Designing a minibinder for a bacterial Aha1-like protein

The target was a bacterial protein containing an Activator of Hsp90 ATPase homologue 1/2-like C-terminal domain.

Target sequence: MTTKTEAGPEHVLTLERVIDAPVDKVWRCWTEPELLEKWFCPKPWYVSDAKIDLKPGGEFSSVMHGPNGEKFDNMGVFLEIEPQRRLVTTDAFRPGWIPNGRAFMAAEMRFEDAGGGKTRYIARAMHWNEDTLKEHEQMGFREGWGKAADQLETLAKSL

Starting binder, 73 residues: MSSREELREDIRERIERVFRAGPFPDGDETPEELTKRVVRALWKVYGEPPEGISEDEFDEIVREALEEVLAEN

This is the structural model for those sequences.
């Protein structure tokens, strides 16, 4: 049996921004639960009950709420953490490395000093196959992640 | 399970997993705009309706699936 794991690069959606805030403040917005709740979903959707255990296999979870009472539990873990430089997360597991039967993607966020108190922010959604990439892109990856990044910038600037 | 029911369940699962992945679609959209975007997206994913499903029926199935996902909270 052959496992095909090299399909990742062609199944990646990328959002890149220069955020008008320094890396340490953008990092805080990603790693402090109370801050994550303030920006992570485009309004009028919002986030509650964020849990961040910042270590490989640590919990990365939250509850997203829609304007009509919708509720979506987002459960995942961190895979890799490079302080103030990089985070990798996935919904393929929950804490304890327990497989999650509804894996959708892995996400990589890079934070690079862009000079002048700014951060080059590179967020990548990595999918297992083309169909999943297509549905994410066509259902609003750029709009949703873009709006969230605008909210991230606003919050980071206020810290 | 009928081919319509199988398609509806497949579409429902596809919509739900995108919604769970967050960050979420632009909240400025009206319900009608969101529905239109989701229908268009699923057309791109499938390319064409499965055999035995008309174009109008495909659109209705997508709309029903979206409504179900949003109602499940």

The site combined a largely helical stretch of the target, K134 to A148, with strand residues such as F72 and loop residues such as W45 and F104. The binder met it with three helices and the loop following the first. Nothing was measured at the bench: all structures and outcomes were computed. Each trial mutated the incumbent, the best binder so far.

Trial 1. The mutation was V to Y at position 45, in the second helix, where valine lay against target K134 and E135. In summary, the prediction was a setback. Tyrosine touched target D131 instead, suggesting that its ring did not fit where the compact valine had.

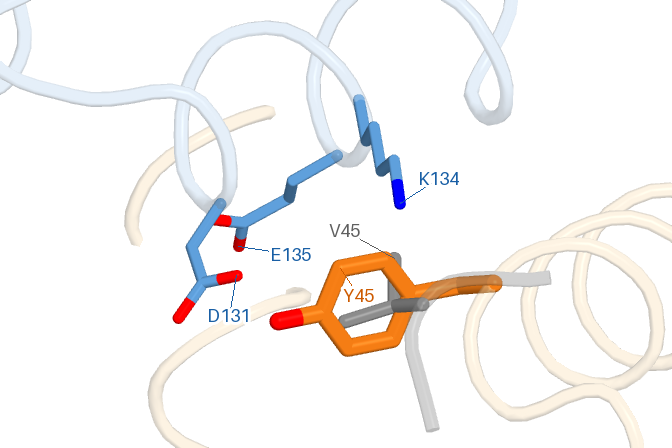
V to Y at position 45, with the old side chain gray, the new one orange and target D131, K134 and E135 blue. Here and below, any dashes link polar atoms that lie close in one sampled model; a bond that most other predictions lack is treated as absent in the text.

Trial 2. The same valine beside target K134 and E135 was replaced again, by V to H at position 45. The modelled interaction suffered. Histidine hydrogen-bonded to target D131, but this apparently did not repay the loss of valine's packing and of binder F19's contact with target W45.

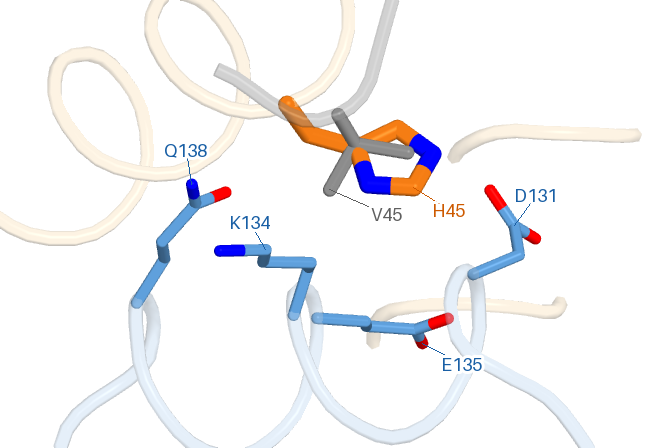
V to H at position 45, with target D131, K134, E135 and Q138.

Trial 3. P to G at position 25 replaced a loop proline that only grazed target P42. The variant was predicted to outperform the incumbent and took its place. Glycine formed backbone-to-backbone hydrogen bonds with target G140 and G144, while binder R14 gained a salt bridge to target D131 and binder F19 left target W45. Glycine has the backbone NH and flexibility that proline lacks, which probably let the loop settle against the target.

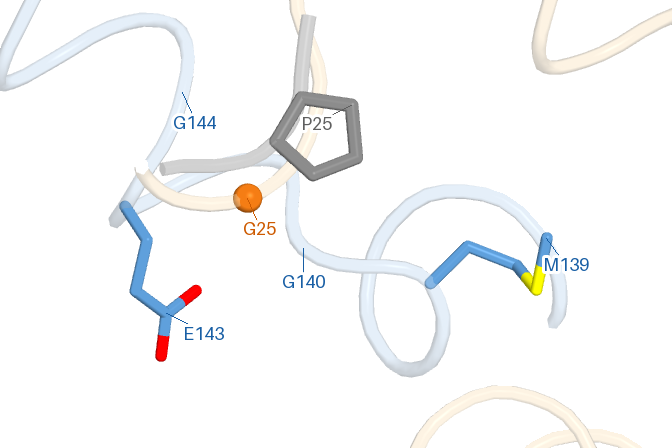
P to G at position 25, with target M139, G140, E143 and G144.

Trial 4. F to Y at position 19 added a hydroxyl to a first-helix ring resting on target F72 and M139. The mutation was predicted to leave binding about the same, and the incumbent stayed. Tyrosine kept target F72 and exchanged M139 for W45, plausibly an even trade.

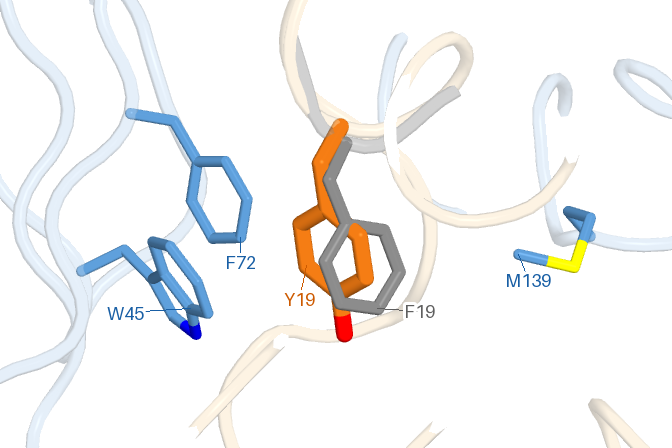
F to Y at position 19, with target W45, F72 and M139.

Trial 5. P to A at position 23 removed a loop ring that sat against target G144 and W145. The computed verdict was impairment. Alanine only brushed target H136 and M139 to F141. Its neighbours gained contacts, but a methyl group was probably too small to anchor this position.

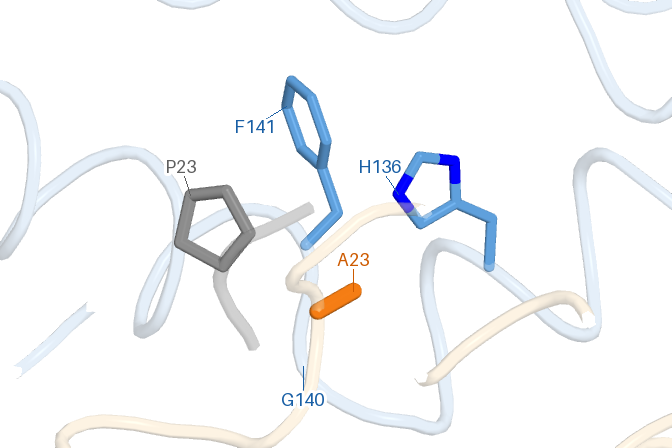
P to A at position 23, with the old binder overlaid on the new pose beside target H136, G140 and F141.

Trial 6. F to K at position 19 put a charged chain in place of the ring touching target F72 and M139. The prediction was a major setback. The variant could not be placed reliably on the target, so its contacts were unknown; lysine presumably suited this nonpolar patch poorly.

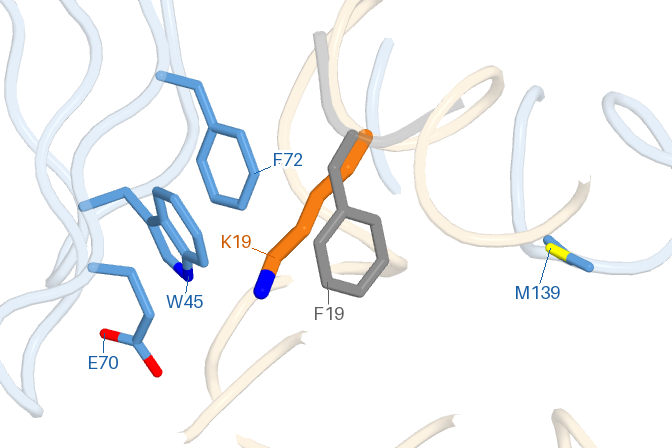
F to K at position 19, with target W45, E70, F72 and M139.

Trial 7. F to W at position 19 enlarged the ring against target F72 and M139. The predicted interaction suffered. Tryptophan reached target W45 and F72, as tyrosine had, but binder R20 lost its contact with F72. The extra bulk may have disturbed neighbouring packing.

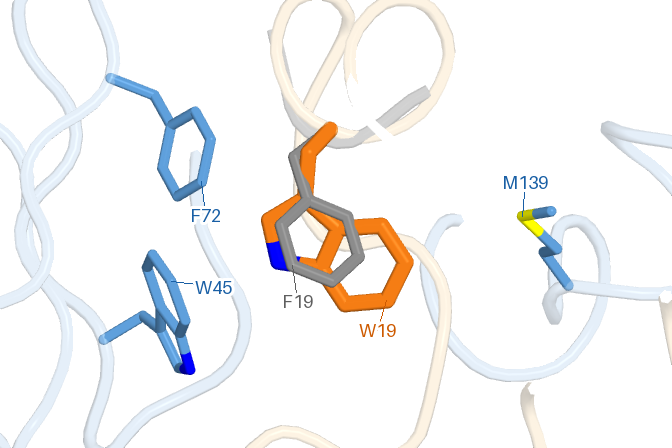
F to W at position 19, with target W45, F72 and M139.

Trial 8. G to L at position 22 added a side chain where the loop skimmed target M64 and N74. The variant was predicted to perform worse than the incumbent. Leucine gained packing with target W145, so the contacts did not explain the result. Perhaps the loop needed glycine's backbone freedom.

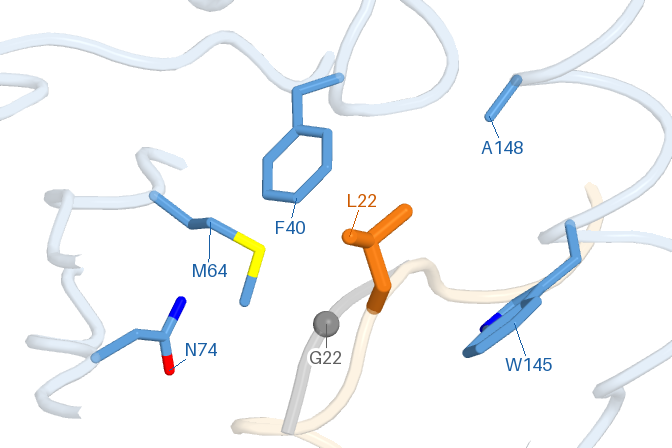
G to L at position 22, with target M64, N74 and W145.

Trial 9. V to K at position 45 introduced a positive charge where valine met target K134 and E135. It was predicted to weaken binding greatly, and no dependable bound arrangement emerged. Together with tyrosine and histidine, lysine suggested that this spot preferred a small nonpolar side chain despite its charged surroundings.

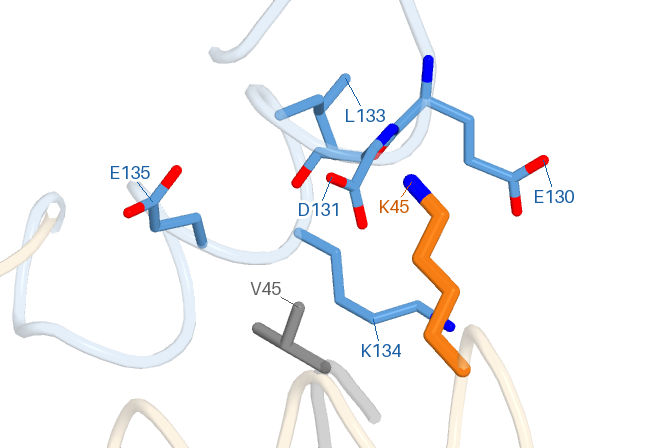
V to K at position 45, overlaid on the earlier design's pose beside target D131, K134 and E135.

Trial 10. F to V at position 24 shrank a loop residue that leaned on target W45. The computed verdict was improvement, and the variant became the incumbent. Valine lay against target M139 and G140 instead. Binder P23, L42 and K44 gained contacts with target C41, M139 and K134, respectively, though binder R20 left target F72. The smaller side chain may have allowed closer seating.

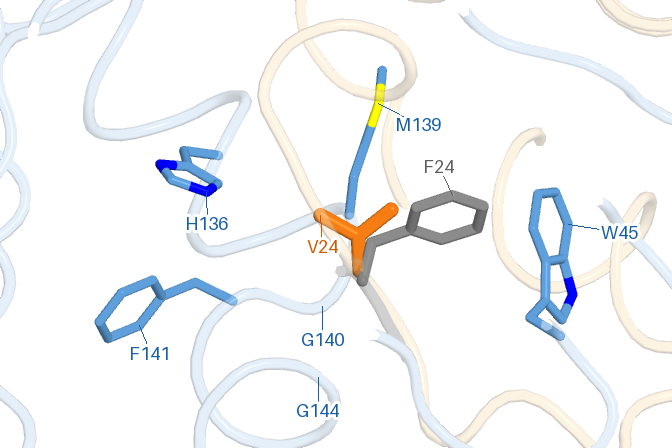
F to V at position 24, with target W45, M139 and G140.

Trial 11. E to M at position 72 changed a residue near the binder's end that had no persistent target contact. The prediction amounted to a neutral change, and the incumbent stayed. Methionine found no lasting partner either, probably because the position lay outside the interface.

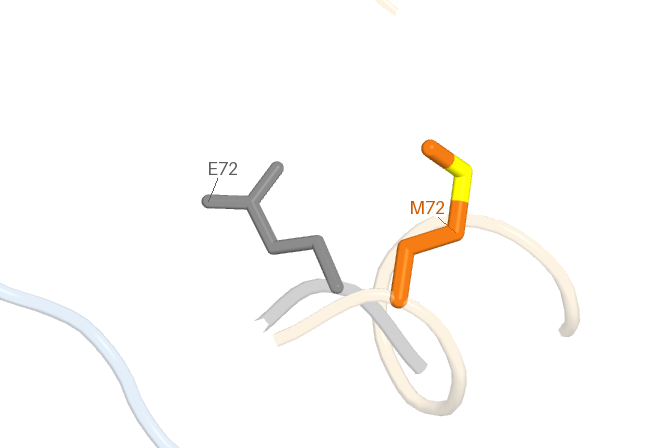
E to M at position 72, with no target residue near enough to draw.

Trial 12. Two mutations came together: R to K at position 14 and P to R at position 23. In the first helix, R14 had formed salt bridges with target D131 and E135; in the loop, P23 had touched target C41, P42 and G144. The modelled interaction benefited, and both were carried forward. K14 kept only the E135 bridge, while R23 lay along target F40, P42, W145 and A148. Arginine's long chain and flat tip can pack well against aromatic rings, a possible explanation, but neither mutation was tested alone.

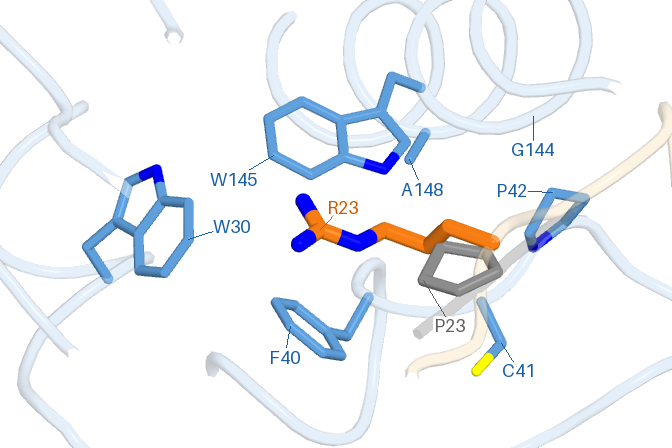
P to R at position 23, with target F40, P42, W145 and A148.

Trial 13. K to N at position 44 shortened a second-helix residue that touched target Q138 and hydrogen-bonded through its backbone to target K134. Predicted performance was on par with the incumbent, which stayed. Asparagine kept both contacts and added a hydrogen bond to Q138, perhaps worth little because it replaced bonds to water.

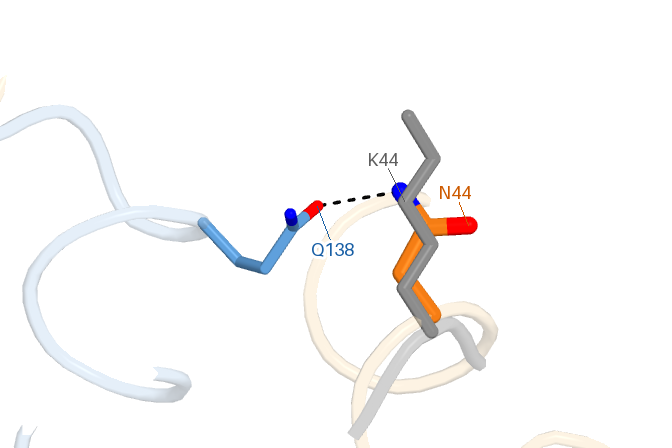
K to N at position 44, with target Q138.

Trial 14. V to W at position 18 enlarged a first-helix residue nestled among target F104, E135, H136 and M139. The mutation was predicted to weaken binding sharply. Tryptophan retained only M139, and binder V24 and G25 both lost target G140. The ring probably overfilled the space and displaced the loop.

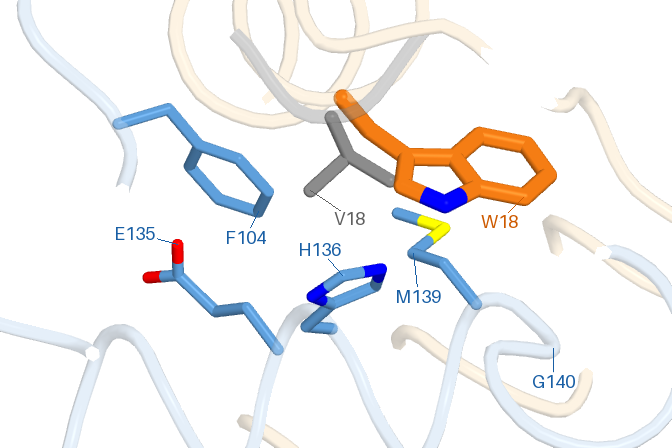
V to W at position 18, with target F104, E135, H136, M139 and G140.

Trial 15. D to L at position 28 was paired with L to E at position 70. The loop aspartate had scarcely reached target K43, P44 and K147, whereas the third-helix leucine had rested on target E70 and F72. The computed verdict was severe impairment, with no trustworthy placement. Lost packing and repulsion from target E70 were plausible causes, but the two mutations' effects could not be separated.

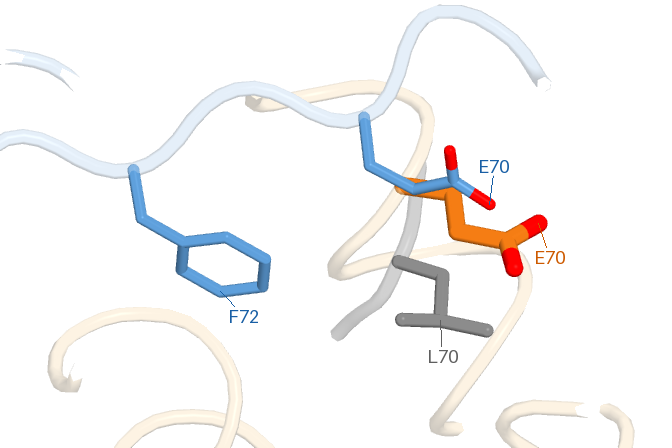
L to E at position 70, overlaid on the earlier design's pose beside target E70 and F72.

Trial 16. D to T at position 28 removed the charge at the fringe of target K43, P44 and K147. The predicted change was neutral, so aspartate stayed. Threonine made the same glancing contacts, suggesting that this charge contributed little.

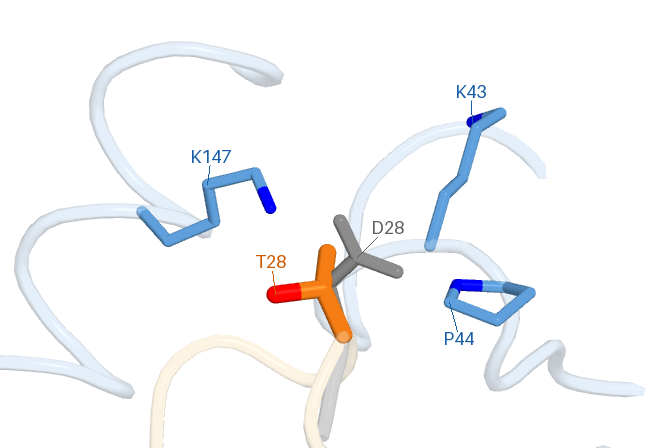
D to T at position 28, with target K43, P44 and K147.

Trial 17. R to L at position 17 replaced a first-helix arginine lying against target F104. The modelled interaction suffered badly, and the binder's position became uncertain. Leucine may have lacked the reach and flat, charged group with which arginine can engage an aromatic ring.

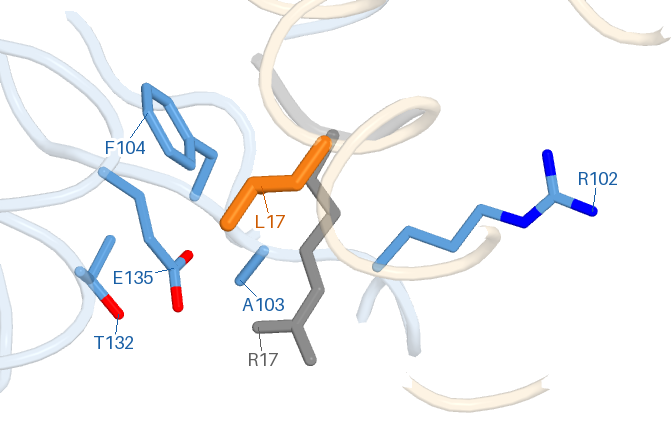
R to L at position 17, overlaid on the earlier design's pose beside target R102, F104 and E135.

The best design came from trial 12 and was predicted to be far better than the start. It carried R to K at position 14, P to R at position 23, F to V at position 24 and P to G at position 25.

Final sequence: MSSREELREDIREKIERVFRAGRVGDGDETPEELTKRVVRALWKVYGEPPEGISEDEFDEIVREALEEVLAEN

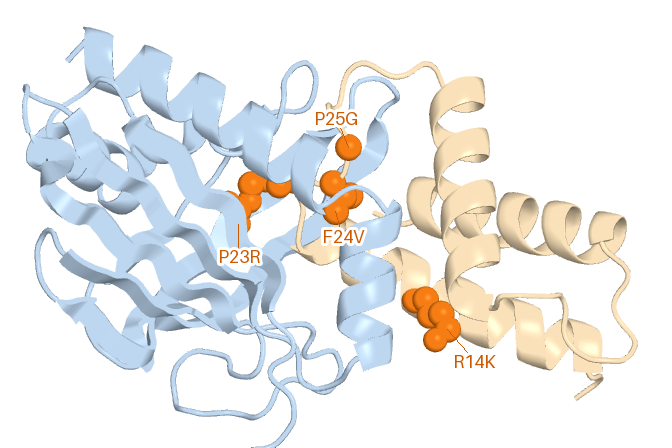
The final complex, with the target pale blue, the binder pale orange and side chains that differ from the start as orange spheres.

Against this target, the predictions favored a first helix with compact valine at 18, arginine at 17 against target F104, and phenylalanine or tyrosine at 19 against target F72. In the loop they favored glycine at 22, valine at 24 and glycine at 25, whose backbone bonded to target G140. Arginine at 23, reaching target F40 and W145, was favored jointly with lysine at 14, paired with target E135. Small, nonpolar valine suited position 45, and leucine at 70 appeared worth keeping, although it was changed only in a pair. Binder R37, A41 and L42 also met target M139 but were never varied.

The predictions disfavored tryptophan at 18 or 19, lysine at 19 or 45, rings at 45, leucine at 17 or 22, and alanine at 23. Overall, they favored side chains that fitted the available space and a loop able to lie close to the target's backbone.